Researcher: The target is a SnoaL-like domain-containing protein from Sphingomonadaceae, possibly just one domain of it. Our binder is an 85-residue minibinder.

Target sequence: MDLEKRALAADLLHEFCWRADSGAGTGIAELFTDDATVATPHFRLAGREQIDAWFSERAKPGERTVRHLLSNLRFDEREDGTMEVTAYSMVTILLPTGEAARVAVGTSTDELVFEGGRALFARRQLDIAFEGRLPVDGGAA

Starting binder: SKRRRQVKAEIAIANLVYDIRIRRENGEASDEELDKLNNELKEALRNVSSLEDALKVLRKLLKNVSKEQLKEYEEHLTDIYRRKQ

In silico complex, binder last:
């Protein structure tokens, strides 16, 4: 396992989460290759243009609190120098007026390429194990 | 560019439909919030060159939507588009 590639891969996954949650979606498409794909049980995106448009729409100044939590990362470097990264994910979304956060728990499987000293997503796939709601106390935060 | 603006409008429509669905199913949006989202949807529809193309994108992007739900969404979008609100 190339430890530098592993560090770049982990940084990429964490940077996506940061930009999606605290960074208002700014620059998320820059983390992807031109022809990258994103797939979840609820939607699919093909190409950087769709990815940029989707996450820019969701990043509008807002009324939701989102947290992407990743854990249990596994790194699998392929013979061609690409890498598959698998992680458990928990995404929570709370609306300002909501008494419960929407929760999706699942497994992400990401295919990464390495270009110019950077890791980029070529393919992101989320498989949802279950969805539900997490009660909160009036957004005590 | 005109192509980039069309893609943005088409994706915005799919994203807004997804948001409206989730908020209604969760009971977490007031009528006023849903009206705001519907107004954003109207603005996105003004930026598409073809309603038919926007519906094709919606069908390709959203998954795990029943035929009945999809028909309801398409009828709603068609109604907004015709009224030019």
């Amino acid at each position: 396992m190339d430890l530098e590639k592993r560090a770049l891969a982990a940084d990429l996954l964490h940077e996506f989460c940061w930009r999606a949650d605290s960074g208002a979606g700014t620059g998320i498409a820059e983390l992807f290759t031109d022809d990258a794909t994103v797939a979840t049980p609820h939607f699919r995106l093909a190409g950087r243009e769709q990815i940029d448009a989707w996450f820019s729409e969701r990043a509008k100044p807002g009324e939701r609190t989102v947290r992407h939590l990743l854990s249990n990362l596994r790194f699998d470097e392929r013979e061609d120098g690409t890498m598959e990264v698998t992680a458990y994910s928990m995404v929570t979304i709370l609306l300002p007026t909501g008494e419960a956060a929407r929760v999706a728990v699942g497994t992400s499987t990401d295919e990464l390429v390495f270009e110019g000293g950077r890791a980029l997503f070529a393919r992101r796939q989320l498989d949802i194990a279950f969805e539900g709601r997490l009660p909160v106390d009036g957004g005590a935060a | 560019s005109k192509r980039r603006r069309q893609v943005k409008a088409e994706i915005a429509i799919a994203n807004l439909v997804y948001d409206i669905r989730i908020r209604r199913e969760n009971g977490e949006a007031s009528d006023e919030e849903l009206d705001k989202l519907n107004n954003e949807l109207k603005e996105a529809l003004r930026n598409v060159s073809s309603l038919e193309d926007a519906l094709k994108v919606l069908r390709k992007l959203l998954k795990n939507v029943s035929k009945e739900q999809l028909k309801e969404y398409e009828e709603h979008l068609t109604d907004i588009y015709r009224r030019k609100q």

Where is the site?

Modeller: It spans a helical stretch of the target, including Ala53, Trp54, Glu57 and Arg58, and nearby strands and loops bearing His42, Arg64, Arg102 and Arg133. The binder's first helix lies along it. All structures and binding outcomes here are computed predictions, not measurements.

Researcher: What is the expected affinity change for binder asparagine 15 to glutamine?

Modeller: A decrease. In the first helix, Asn15 packs against target Trp54, Glu57 and Arg58, hydrogen-bonding to Arg58 and the Trp54 backbone. Glutamine bonds to the backbone of both but leaves Glu57, so the longer amide may fit less well. The starting binder remains the working design.

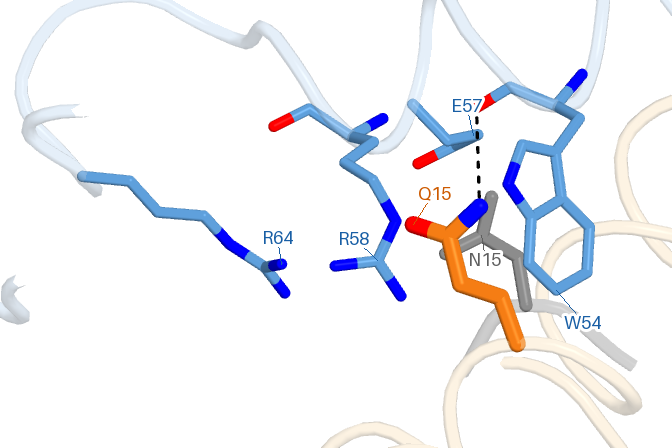
Asparagine 15 to glutamine by target Trp54, Glu57 and Arg58, with the old side chain gray, the new orange and target residues blue. Only one of the repeated predictions is pictured each time, with dashes for its possible hydrogen bonds; the text counts only contacts that most of the models share.

Researcher: Characterise the effect of asparagine 15 to tyrosine.

Modeller: Favourable: predicted binding improves. Tyrosine packs against the same three target residues and trades asparagine's hydrogen bonds for one to Arg64. Its broad ring probably covers this patch better. The mutation joins the working design.

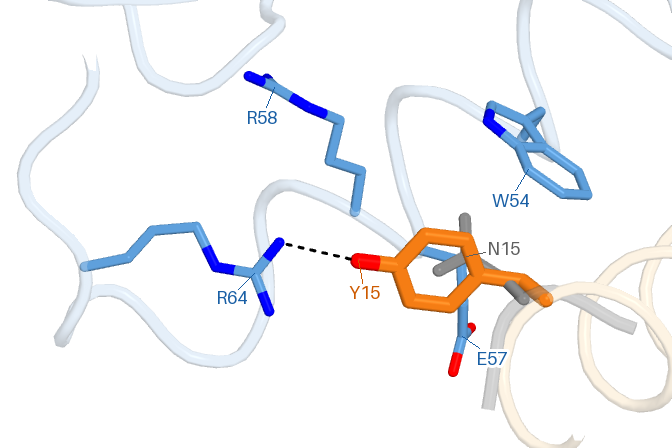
Asparagine 15 to tyrosine, with target Trp54, Glu57, Arg58 and Arg64.

Researcher: Gain, loss or no change from isoleucine 11 to valine?

Modeller: A predicted gain, and we keep it. Both side chains sit in the first helix against target Gln50, Ala53 and Trp54, so the contacts don't reveal why the smaller does better.

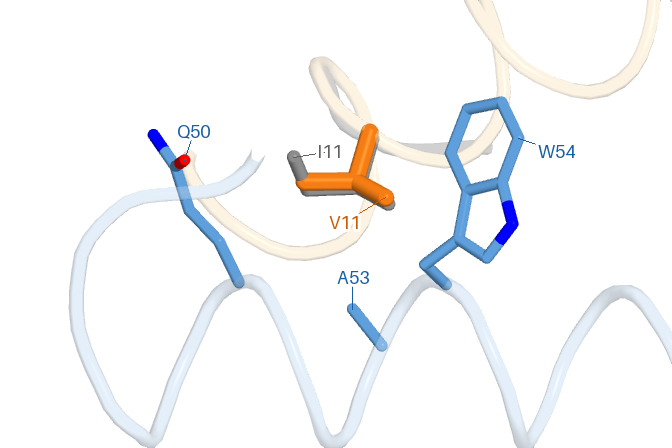
Isoleucine 11 to valine beside target Gln50, Ala53 and Trp54.

Researcher: What change is expected from alanine 14 to glutamine?

Modeller: A large decrease. Ala14 only grazes target Trp54. Glutamine hydrogen-bonds to the target's Arg44 backbone, but the binder shifts and its Glu28 loses a salt bridge to target Arg102. There may be too little room here.

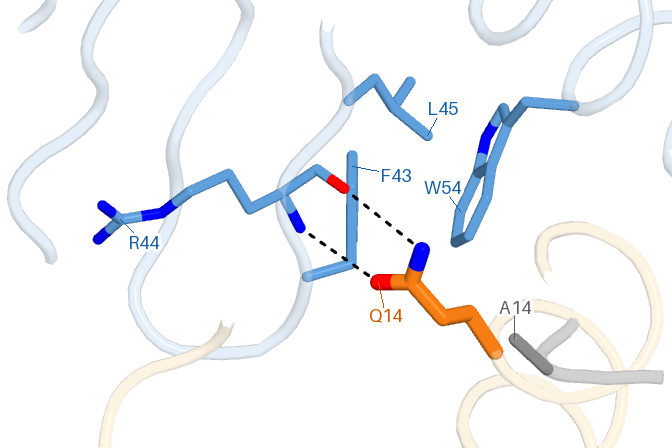
Alanine 14 to glutamine near target Phe43, Arg44, Leu45 and Trp54.

Researcher: How would you characterise glutamate 28 to lysine?

Modeller: Strongly unfavourable for predicted binding. From a binder loop, Glu28 forms salt bridges with target Arg102 and Arg133. With lysine, no reliable binding mode emerges, plausibly because a positive charge now faces the arginines.

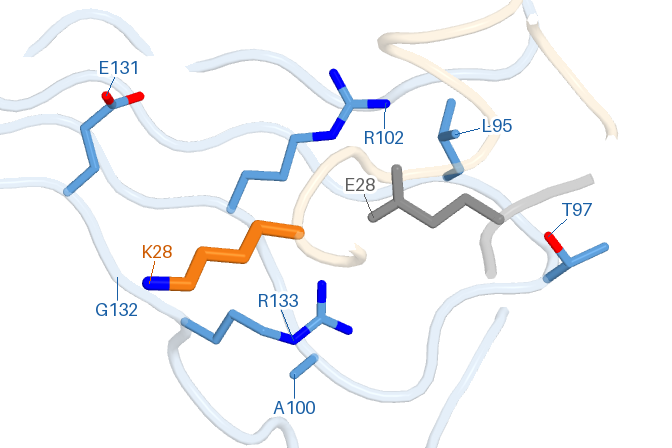
Glutamate 28 to lysine, overlaid on the earlier pose, by target Leu95, Arg102 and Arg133.

Researcher: Gain or loss from lysine 8 to isoleucine?

Modeller: A large predicted loss. Lys8 merely brushes target Ala53, yet the variant finds no convincing placement. That light contact explains little, though a branched, greasy side chain may suit this helix position poorly.

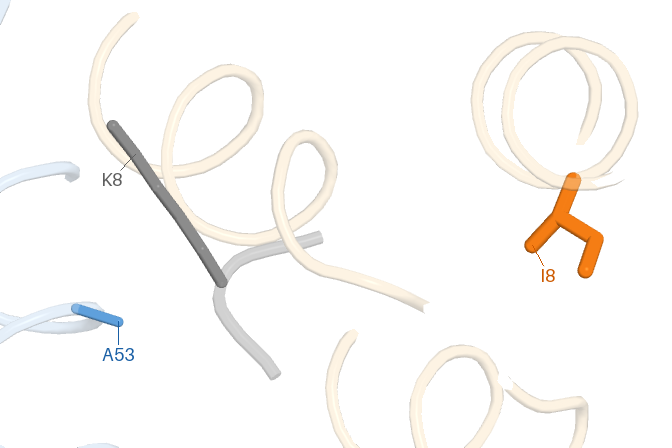
Lysine 8 to isoleucine, overlaid on the earlier pose, beside target Ala53.

Researcher: What should happen to affinity in the round with tyrosine 15 to serine?

Modeller: A steep decrease is expected. Serine still touches target Trp54 and Glu57 and hydrogen-bonds to Arg58, but the Arg58 packing and the Arg64 bond go. A hydroxyl apparently cannot replace the ring.

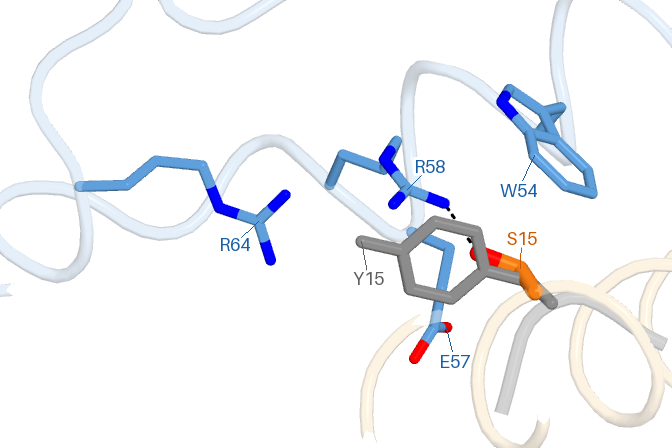
Tyrosine 15 to serine among target Trp54, Glu57, Arg58 and Arg64.

Researcher: Characterise tyrosine 15 to threonine.

Modeller: Very unfavourable in the prediction. The complex is too uncertain to assign contacts. Threonine is short and branches near the backbone, so it probably cannot cover the surface tyrosine does.

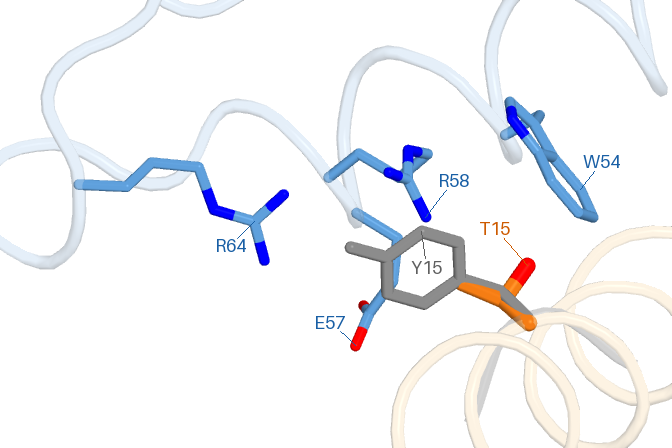
Tyrosine 15 to threonine, with target Trp54, Glu57, Arg58 and Arg64.

Researcher: Gain, loss or no change from tyrosine 15 to asparagine?

Modeller: A large predicted loss. Asparagine recovers its original hydrogen bonds, and binder Asp19 regains a salt bridge to target Arg58. Those polar contacts seem worth less than tyrosine's ring.

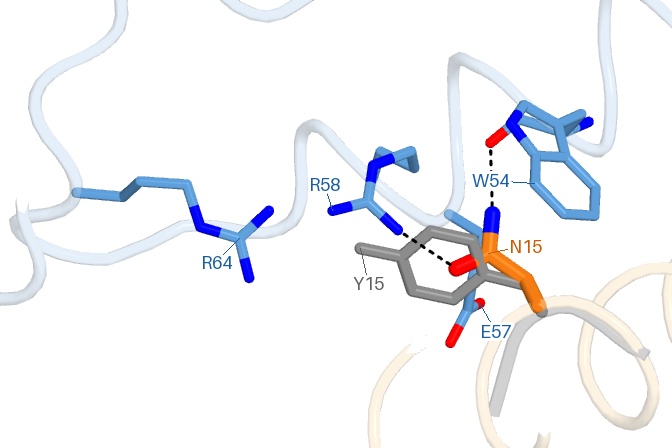
Tyrosine 15 to asparagine against target Trp54, Glu57, Arg58 and Arg64.

Researcher: What is expected from tyrosine 15 to asparagine together with lysine 60 to glutamate?

Modeller: A decrease, though milder than with asparagine alone. Asn15 makes the same contacts as in that round. The third-helix mutation appears to soften the loss, but neither Lys60 nor Glu60 steadily touches the target, so the reason is unclear.

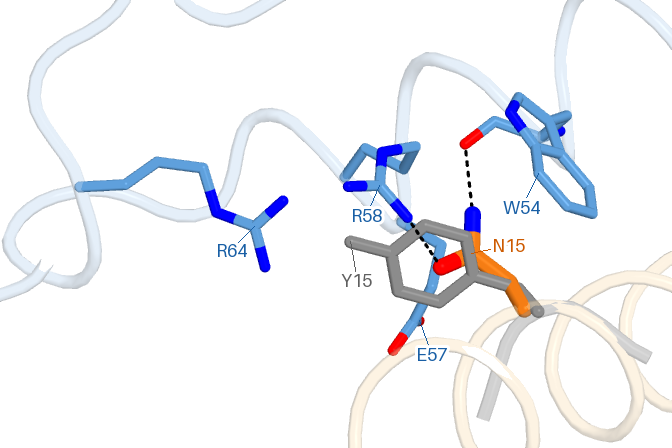
Tyrosine 15 to asparagine in the double variant, by target Trp54, Glu57, Arg58 and Arg64.

Researcher: Characterise the effect of tyrosine 15 to glutamine.

Modeller: Unfavourable: predicted binding suffers greatly. Glutamine packs against target Trp54 and Arg58 and bonds to the Trp54 backbone, but gives up Glu57 and Arg64. Again, an amide looks a poor substitute for the ring.

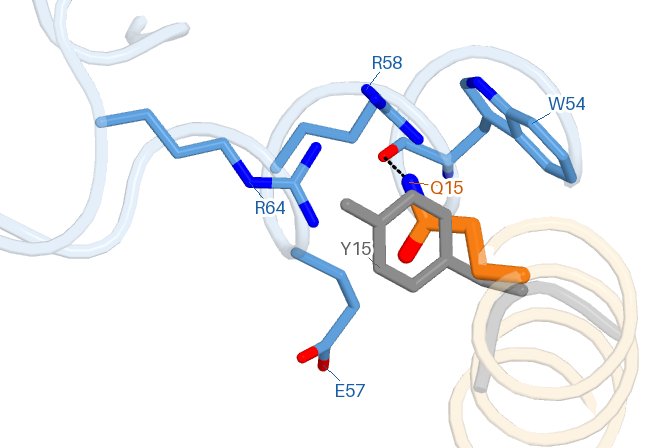
Tyrosine 15 to glutamine near target Trp54, Glu57, Arg58 and Arg64.

Researcher: Gain or loss from tyrosine 15 to lysine?

Modeller: A predicted loss, smaller than glutamine's. Lysine's long chain lies against target Trp54 and Glu57, perhaps partly standing in for the ring. However, its positive charge sits near target Arg64, which loses its salt bridge with binder Asp19.

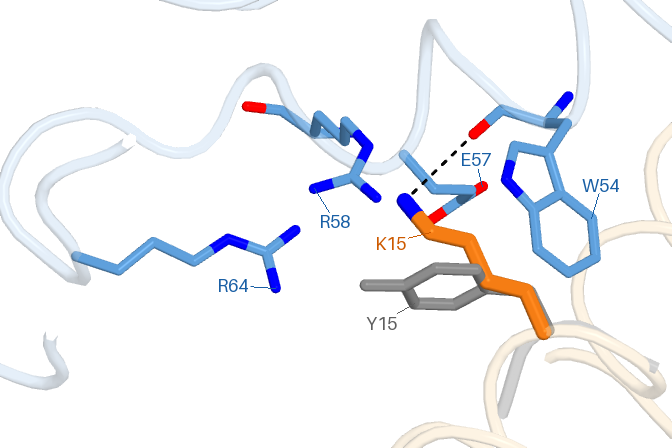
Tyrosine 15 to lysine beside target Trp54, Glu57, Arg58 and Arg64.

Researcher: What is the expected affinity change for tyrosine 15 to aspartate?

Modeller: A large decrease, with no dependable pose. Despite the nearby target arginines, aspartate offers little packing surface and may be repelled by target Glu57. The working design keeps Tyr15 and Val11.

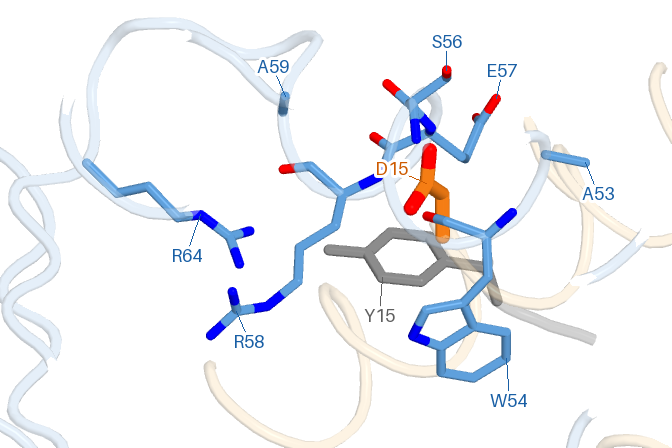
Tyrosine 15 to aspartate, overlaid on the earlier pose, by target Trp54, Glu57, Arg58 and Arg64.

Researcher: How about the effect of leucine 61 to alanine?

Modeller: Predicted binding suffers badly. Either residue makes a backbone-to-backbone hydrogen bond from the third helix to target Arg44, so the contacts give no explanation. Leucine might support the binder's own fold.

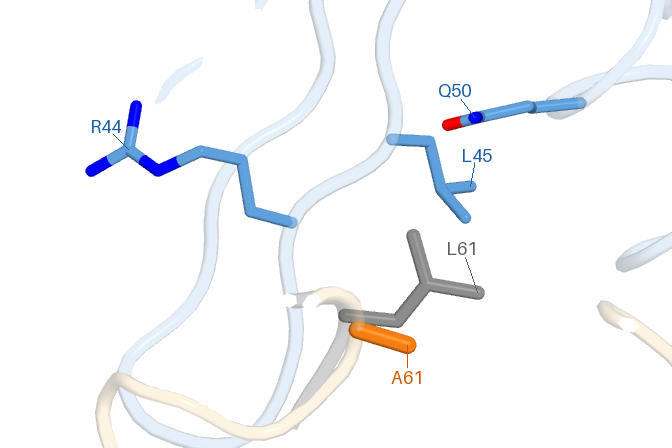
Leucine 61 to alanine near target Arg44, Leu45 and Gln50.

Researcher: Gain, loss or no change from lysine 8 to arginine with valine 11 to isoleucine?

Modeller: A predicted gain, and both enter the working design. Arg8 forms a salt bridge with target Asp52 and rests against Ala53, while Ile11 adds target Leu45 to valine's contacts. The binder shifts: its Arg21 meets target His42, its Ile22 meets target Ile93, and its Tyr15 stops bonding to target Arg64. Neither mutation can take the credit alone, particularly as valine did better earlier.

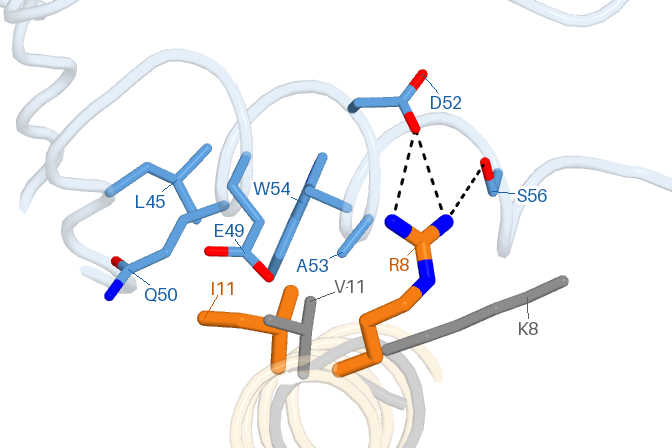
Lysine 8 to arginine and valine 11 to isoleucine, with target Leu45, Asp52, Ala53 and Trp54.

Researcher: What change is expected from arginine 8 to valine with aspartate 19 to tyrosine?

Modeller: A large decrease, and no trustworthy complex. Both first-helix mutations remove a salt-bridging charge: Arg8 pairs with target Asp52, and Asp19 with target Arg64. Either or both could be responsible.

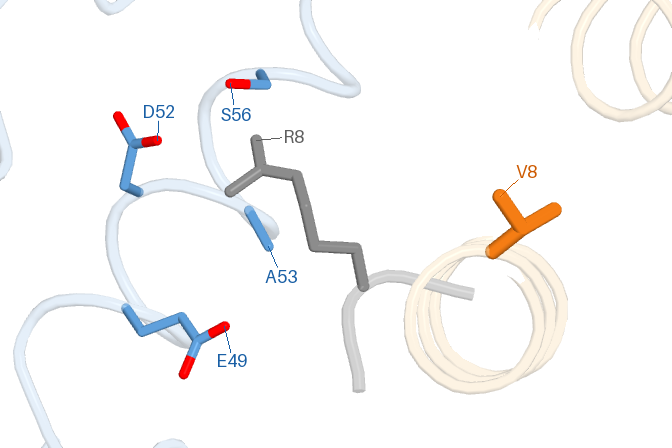
Arginine 8 to valine in the double variant, overlaid on the earlier pose, by target Asp52 and Ala53.

Researcher: Characterise glutamate 25 to isoleucine.

Modeller: Strongly unfavourable for predicted binding. In the shifted pose, it is loop residue Glu25 that bridges target Arg102 and Arg133. Isoleucine only packs against Arg102, which suggests the negative charge matters.

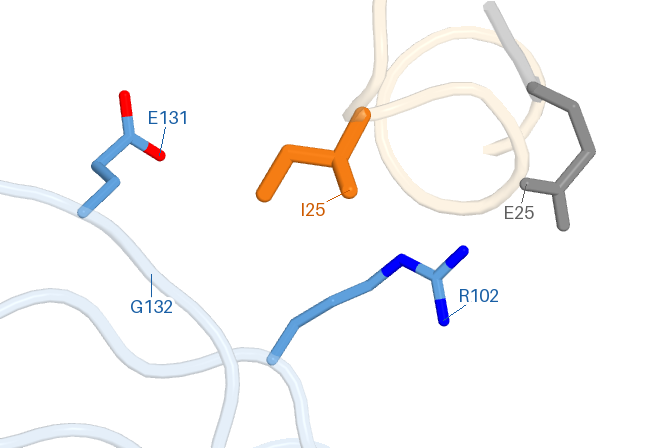
Glutamate 25 to isoleucine, with the old binder overlaid on the new pose, near target Arg102, Glu131 and Gly132.

Researcher: Gain or loss from arginine 23 to glycine?

Modeller: A predicted loss. Arg23, ending the first helix, packs against target Leu95 and makes a backbone hydrogen bond to Arg102. Glycine removes a like charge near target Arg64, but scarcely reaches Leu95, and binder Glu25 loses both salt bridges. Its flexibility may loosen the adjoining loop.

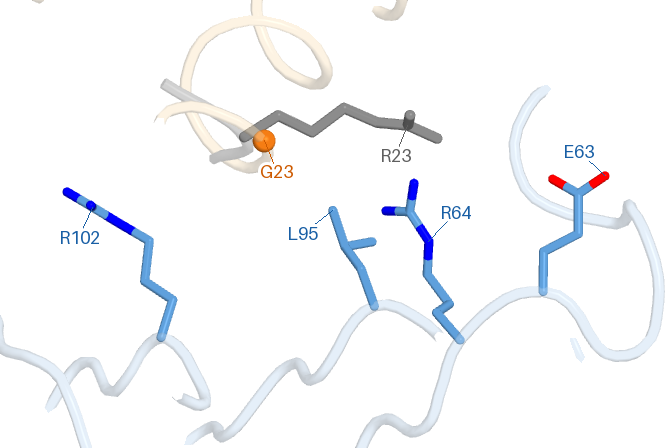
Arginine 23 to glycine among target Glu63, Arg64, Leu95 and Arg102.

Researcher: Which design comes out best overall?

Modeller: The one carrying lysine 8 to arginine and asparagine 15 to tyrosine, with position 11 back at isoleucine. It is predicted to bind far better than the starting binder, through a confidently modelled interface.

Final binder: SKRRRQVRAEIAIAYLVYDIRIRRENGEASDEELDKLNNELKEALRNVSSLEDALKVLRKLLKNVSKEQLKEYEEHLTDIYRRKQ

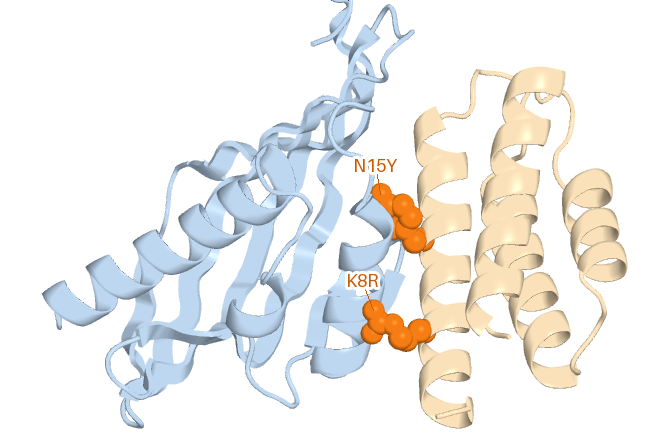
The final complex, with the target pale blue, the binder pale orange and side chains that differ from the start as orange spheres.

Researcher: So what does this target want from a binder?

Modeller: The predictions favour an interface carried by the first helix and the loop after it. At its centre, binder position 15 prefers tyrosine, spread across target Trp54, Glu57 and Arg58. Position 11 suits a branched hydrophobic residue: valine alongside Lys8, or isoleucine alongside Arg8.

Around that core, they favour complementary charges: binder Arg8 at target Asp52, binder Asp19 at target Arg64, and an acidic loop residue, here Glu25, facing target Arg102 and Arg133. Alanine at 14, arginine at 23 and leucine at 61 are worth keeping.

They disfavour small polar, amide or charged residues at 15, isoleucine at 8, glutamine at 14, glycine at 23, and neutralising or reversing the loop charge that faces the target's arginines.